The target was methionine--tRNA ligase, possibly a single domain of it.

Target sequence: MDNIGFEDFAKMDLRVAEVKECEDVPGADKLYRLTIDVGEERTIVAGIKQHYTREELIGKRIAVVVNLEPRKLRGIMSHGMLLAASNEDKSSVVLLTLDKDIPNGSKIS

Starting nanobody, numbered sequentially along the chain: DVQLVESGGGLVQAGGSLRLSCAASGFTFSSEAVYWGRQAPGKGREWVSGINKDGSDTAYASSVKGRFTISRDNAKNTLYLQMNNLKPEDTALYYCAKDEFEYGIIGEYWGQGTQVTVSS

Structure prediction before any mutation:
Amino acid sequence: MDNIGFEDFAKMDLRVAEVKECEDVPGADKLYRLTIDVGEERTIVAGIKQHYTREELIGKRIAVVVNLEPRKLRGIMSHGMLLAASNEDKSSVVLLTLDKDIPNGSKIS
Amino acid sequence: DVQLVESGGGLVQAGGSLRLSCAASGFTFSSEAVYWGRQAPGKGREWVSGINKDGSDTAYASSVKGRFTISRDNAKNTLYLQMNNLKPEDTALYYCAKDEFEYGIIGEYWGQGTQVTVSS
Repeated sequence: MDNIGFEDFAKMDLRVAEVKECEDVPGADKLYRLTIDVGEERTIVAGIKQHYTREELIGKRIAVVVNLEPRKLRGIMSHGMLLAASNEDKSSVVLLTLDKDIPNGSKIS
Repeated sequence: DVQLVESGGGLVQAGGSLRLSCAASGFTFSSEAVYWGRQAPGKGREWVSGINKDGSDTAYASSVKGRFTISRDNAKNTLYLQMNNLKPEDTALYYCAKDEFEYGIIGEYWGQGTQVTVSS
């Protein structure tokens, strides 16, 4: 494993987001379309449907990288990616969240 | 090794039909949603149609709805796309794909594609 310099880490723009809406993606088993508030509204597509219900997600505070190149996934433009921890066989996928309250859109470092 | 191998492309006149196949190996096909995409010359990749693991839920891009039908045969590890009433704008490299999930990231695995050319 090679170390990276701080400048490489600093390229990532990580923000606090709140899940506002959660919709199924037609023709998919593992995907949600999430509307999130990162200080502004945006859409991301996330592969967490097997691990979280809609009820668990609405209102949840999550960590999101907001400066990934947008990607069209299943015809939906995704503007970021949430962060999660997982075990090796992916039987457990757990979202990163916040221990205390802070405004949506706050910088994570 | 995950492999997705497309076939069934070719040259067809407008109004014609083709049936594409995608042979899957290297993963449990019956446990995965799969989909078709296409890329026309000089254009970005376009999602065309998707089908969930048991075929109970399908979806189509508006440009192909009513003309294309996605299906799967889990016993044969094969994904299909029936394309009817083809138009010149359907000309593209067609590929099948599945999602890859790693550490909360959605990636995609694509086949090499099969060319469909629709002449007017």

All structures and binding effects below were computed rather than measured, and may be mistaken.

## Mutant 1: K53Y

Introducing K53Y into the binder was predicted to weaken binding. In CDR2, K53 had rested against target D29 and formed a backbone hydrogen bond with it. The mutant could not be placed reliably, but a neutral ring may suit this acidic neighbour less well than a flexible, positive lysine.

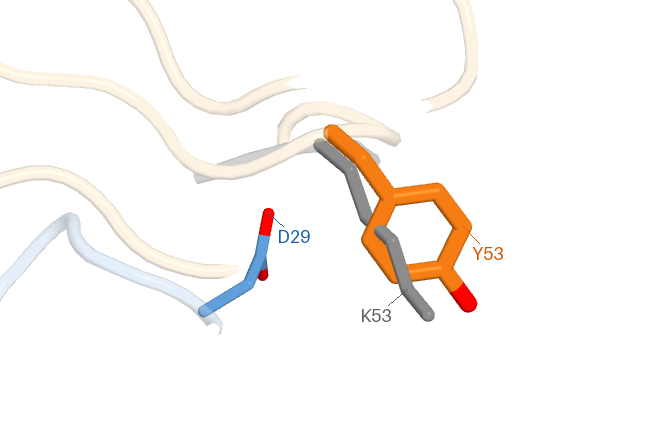
K53Y beside target D29, with the old side chain gray, the new one orange and target residues blue. The close-ups each come from a single predicted structure, whose polar contacts are dashed; the description keeps to bonds found in a majority of the models.

## Mutant 2: Y35P and I106V

The Y35P/I106V mutant was modelled to bind far less favorably than the working design. Y35, in CDR1, had lain against target R74, while I106, in CDR3, contacted target L31, G47 and L73 and made a backbone hydrogen bond to R71. No dependable complex emerged. Proline may have distorted the binder's strand, but the swaps' effects could not be separated.

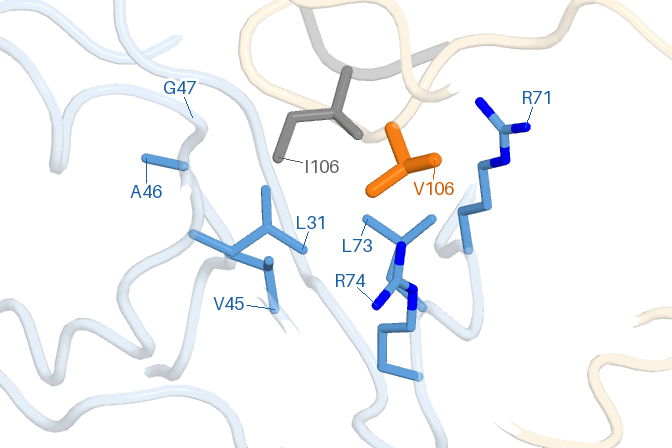
I106V among target L31, V45, A46, G47, R71, L73 and R74.

## Mutant 3: D99L

D99L was expected to weaken the complex greatly. D99, in CDR3, had formed a salt bridge with target R74. The new arrangement was uncertain, but leucine offers neither charge nor side-chain hydrogen bonds, probably leaving the arginine without a partner.

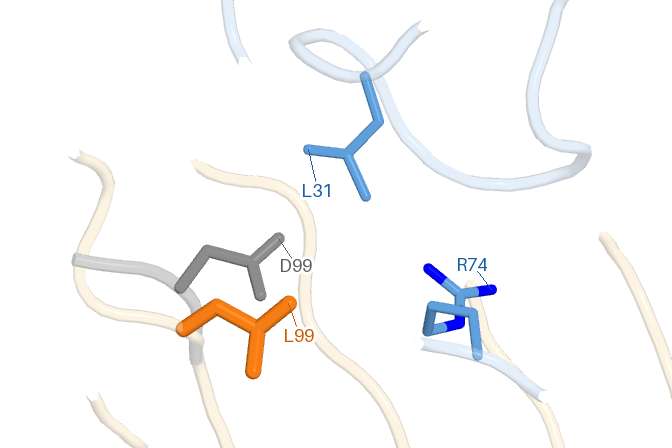
D99L near target L31 and R74.

## Mutant 4: A33Q and F101S

In predicted binding, A33Q with F101S was a step backward. A33, in CDR1, had only grazed target G27–D29 and R74, whereas the CDR3 ring of F101 covered target K30 and G47. Crowding by glutamine and loss of aromatic surface were both possible causes, with no reliable structure to distinguish them.

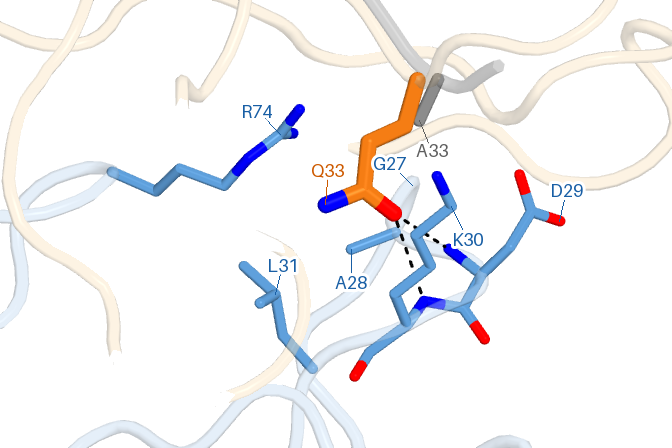
A33Q beside target G27–L31 and R74.

## Mutant 5: I106M

After I106M, the modelled interface was plausibly less stable, and its geometry was unresolved. Methionine remains hydrophobic but is longer and more flexible, so the site between target L31, G47 and L73 may prefer isoleucine's compact, branched shape.

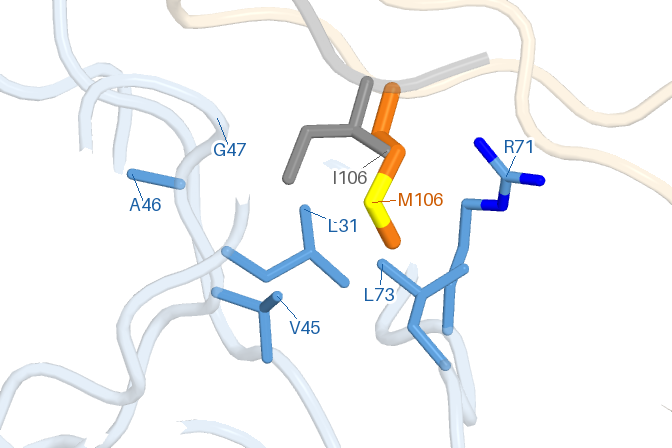
I106M among target L31, G47, R71 and L73.

## Mutant 6: D99N

With D99N in the binder, predicted binding fell sharply. No trustworthy placement was obtained. Asparagine preserves aspartate's size and polarity but cannot form the salt bridge to target R74, which suggested that the charge itself mattered.

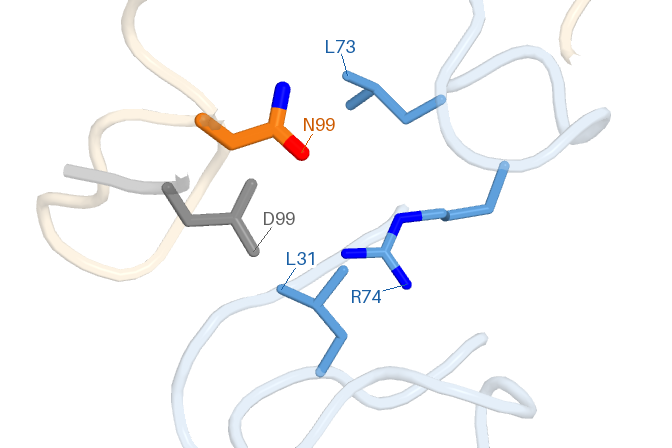
D99N near target L31, L73 and R74.

## Mutant 7: K53F

The K53F mutant was computed to bind less favorably than the working design. Its contacts remained uncertain, but like tyrosine, phenylalanine replaced a positive chain beside target D29 with a rigid ring, again suggesting a preference for charge or flexibility.

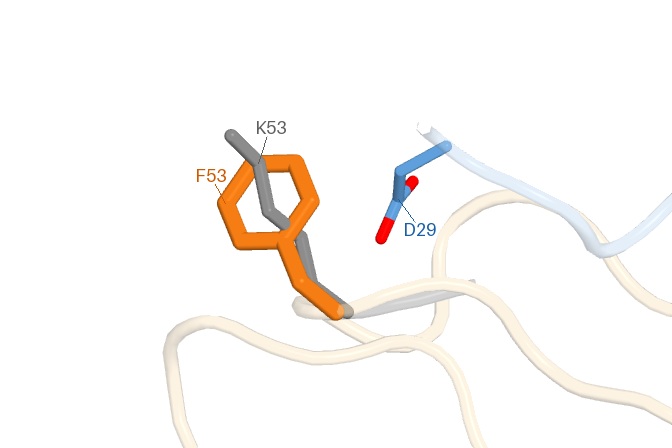
K53F beside target D29.

## Mutant 8: N52S and F101R

Together, N52S and F101R were expected to weaken the complex severely. N52, in CDR2, had sat against target G27, bonding backbone to backbone, and had also hydrogen-bonded to target D29. Serine may have been too short, and arginine replacing binder F101 may have repelled target K30, although no credible complex confirmed either explanation.

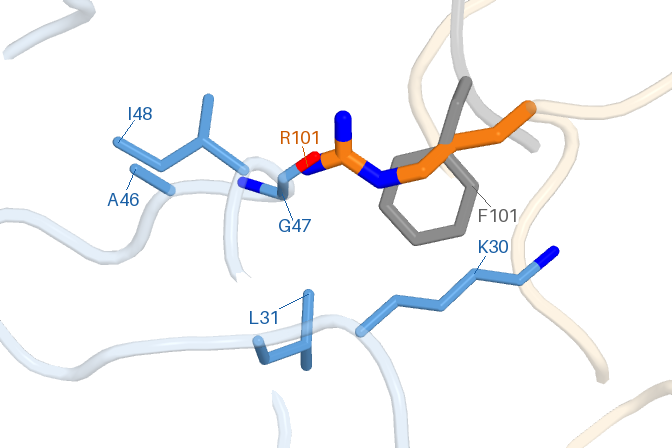
F101R, overlaid on the working design's pose, near target K30, L31 and A46–I48.

## Mutant 9: K53Y and F101I

Combining K53Y with F101I was a setback for predicted binding, and left the binder's position unclear. Isoleucine lacks the flat face that F101 had presented to target K30 and G47. However, K53Y was already unfavorable alone, so the cost of F101I, if any, remained unknown.

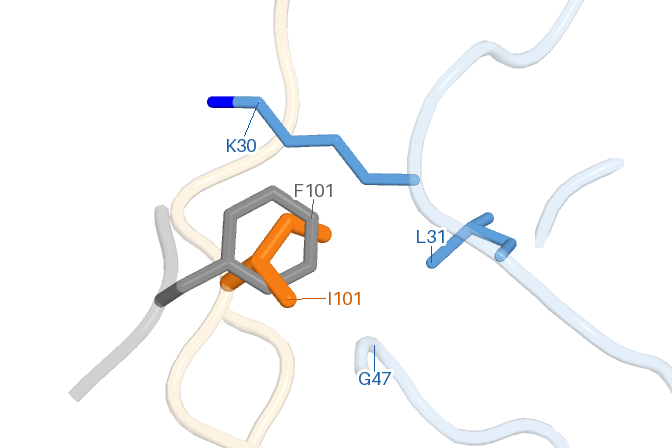
F101I near target K30, L31 and G47.

## Mutant 10: Y35F and D99T

Following Y35F and D99T, the computed interface appeared far less stable. Both original residues had engaged target R74, and the new contacts could not be established. Losing the negative charge was probably sufficient, given D99L and D99N, so little could be concluded about the tyrosine hydroxyl.

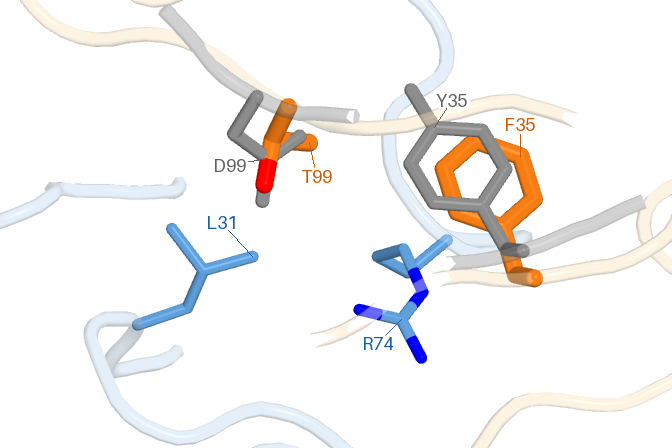
D99T and Y35F near target L31 and R74.

## Mutant 11: Y103S and I106T

Introducing Y103S and I106T left predicted binding about the same. In CDR3, Y103 had leaned on target K90, whereas S103 hydrogen-bonded to target S86. T106, branched like isoleucine, kept the backbone bond to target R71 and contact with L73, but lost L31 and G47. Binder A33 also settled against target A28. Gains and losses may have balanced, and the starting sequence remained the working design.

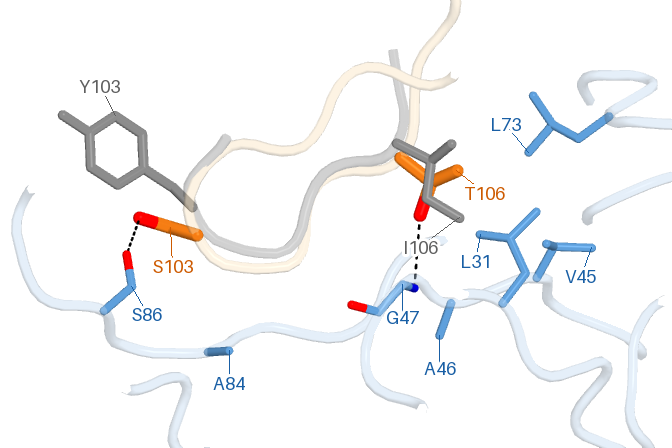
I106T and Y103S with target L31, G47, L73, A84 and S86.

## Mutant 12: N52R and I106W

In the models, the N52R/I106W mutant bound far less favorably than the working design and adopted no well-defined position. Both swaps added bulk at close contacts, N52 against target G27 and I106 between target L31, G47 and L73. Either could have obstructed the binder's approach.

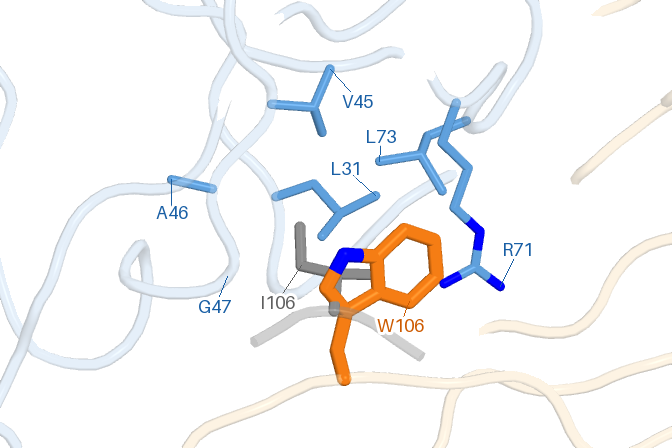
I106W among target L31, V45–G47, R71 and L73.

## Mutant 13: E102D and G104P

E102D with G104P was expected to strengthen the complex, and both CDR3 swaps entered the working design. E102 had scarcely reached target K90, whereas D102 formed a salt bridge with it. G104 had only brushed target M81 and L82, whereas P104 pressed against M81 and may have stiffened the binder's loop.

Binder Y103 also gained hydrogen bonds involving backbone atoms with target A84 and K90, and binder A33 met target A28, although N52 lost its bond to target D29. Neither swap could be credited alone.

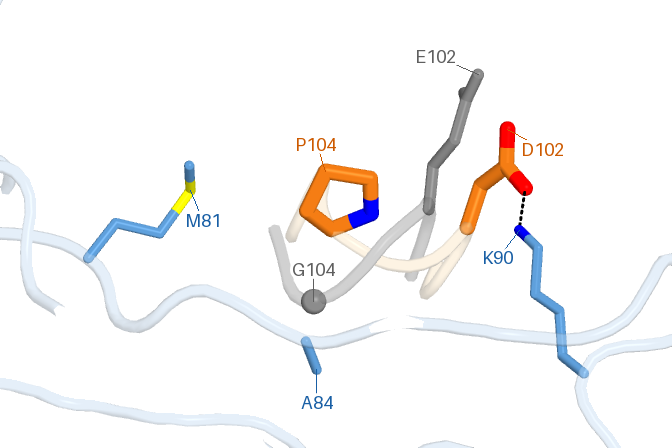
G104P and E102D with target M81, A84 and K90.

## Mutant 14: I51V and N52H

For predicted binding, I51V with N52H was a large step backward. In CDR2, I51 had been marginal to the interface, while N52 fitted closely against target G27. The bulkier histidine was therefore the likelier cause, though it was not tested alone and the mutant's contacts were undetermined.

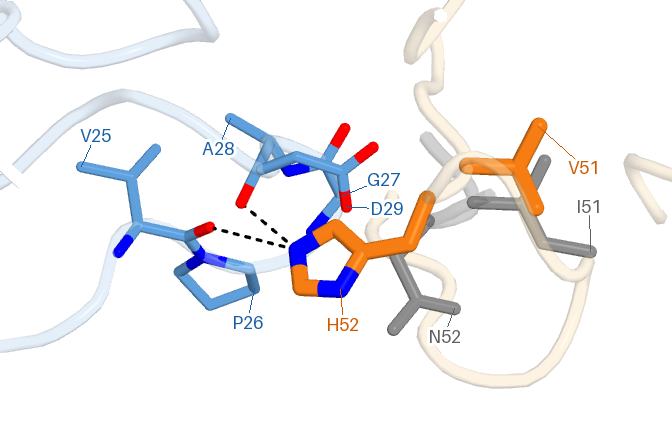
N52H and I51V beside target V25–D29.

## Mutant 15: E32D

The modelled interface after E32D was plausibly as stable as before. Shortening this CDR1 side chain removed its salt bridge to target K30, leaving only glancing contact with target D29 and K30. That bridge apparently contributed little, and the swap was not retained.

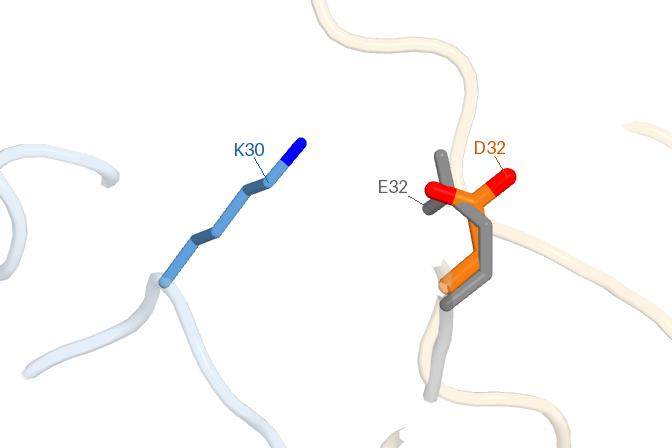
E32D beside target K30.

## Mutant 16: A33H and Y35W

Placing A33H and Y35W in the binder was predicted to weaken binding. H33 kept contact with target A28, reached K30 and hydrogen-bonded to the target backbone at D29 and K30, while W35 still lay against target R74. Binder N52 regained target D29, but Y103 lost its hold on target A84 and traded its backbone bond to K90 for simple contact. Enlarging CDR1 may thus have unsettled CDR3.

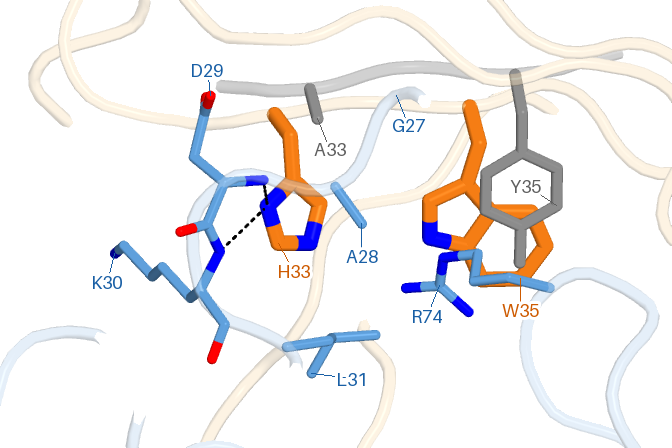
A33H and Y35W with target G27–L31 and R74.

## Mutant 17: E32D and D57E

The E32D/D57E mutant was computed to bind far less favorably than the working design. D57, in CDR2, had touched target P26 and hydrogen-bonded to the G27 backbone, whereas the longer E57 approached the like-charged target D24. Because E32D was neutral alone and here preserved the bridge to target K30, D57E was the probable cause.

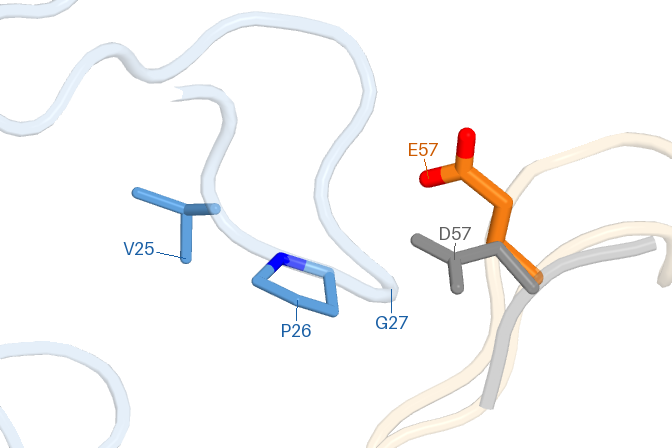
D57E beside target V25, P26 and G27.

## Mutant 18: Y103N

Y103N was expected to strengthen the complex, and was carried forward. N103 gave up tyrosine's contacts with target A84, instead nestling against target G47 and hydrogen-bonding to its backbone. Contact with target V93 and the backbone bond to K90 survived, and binder P104 now reached target L82. The smaller amide may have let CDR3 sit more closely.

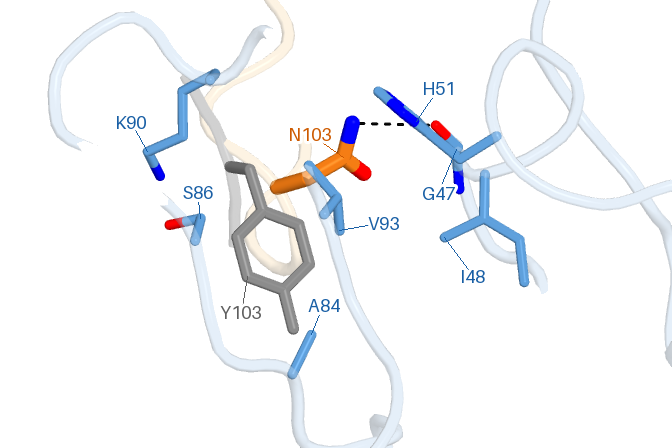
Y103N among target G47, A84, K90 and V93.

## The resulting design and the target's preferences

The best design carried E102D, Y103N and G104P, and was predicted to bind far better than the start.

Final sequence: DVQLVESGGGLVQAGGSLRLSCAASGFTFSSEAVYWGRQAPGKGREWVSGINKDGSDTAYASSVKGRFTISRDNAKNTLYLQMNNLKPEDTALYYCAKDEFDNPIIGEYWGQGTQVTVSS

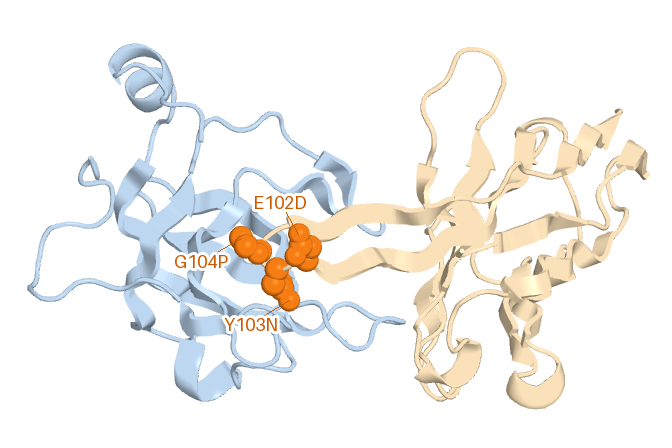
The whole final complex, with the target pale blue, the binder pale orange and side chains differing from the start as orange spheres.

The predictions favored a negative charge at binder position 99 to pair with target R74, which was also contacted by binder Y35 and framework W47. Further along CDR3, they favored a short acid at 102 facing target K90, a small amide at 103 against target G47, and proline at 104 against target M81 and L82, although 102 and 104 were tested only together. A compact, branched residue suited 106 beside target L73. Aromatic F101 was retained, but never varied alone.

Along the target's P26–D29 loop, the models favored keeping the binder's small A33, compact polar N52, positive K53 and short acidic D57, with the evidence for 33, 52 and 57 coming from paired swaps. They argued against neutralizing 99, placing aromatic rings at 53, lengthening 57 or 106, and probably adding bulk at 33 or 52.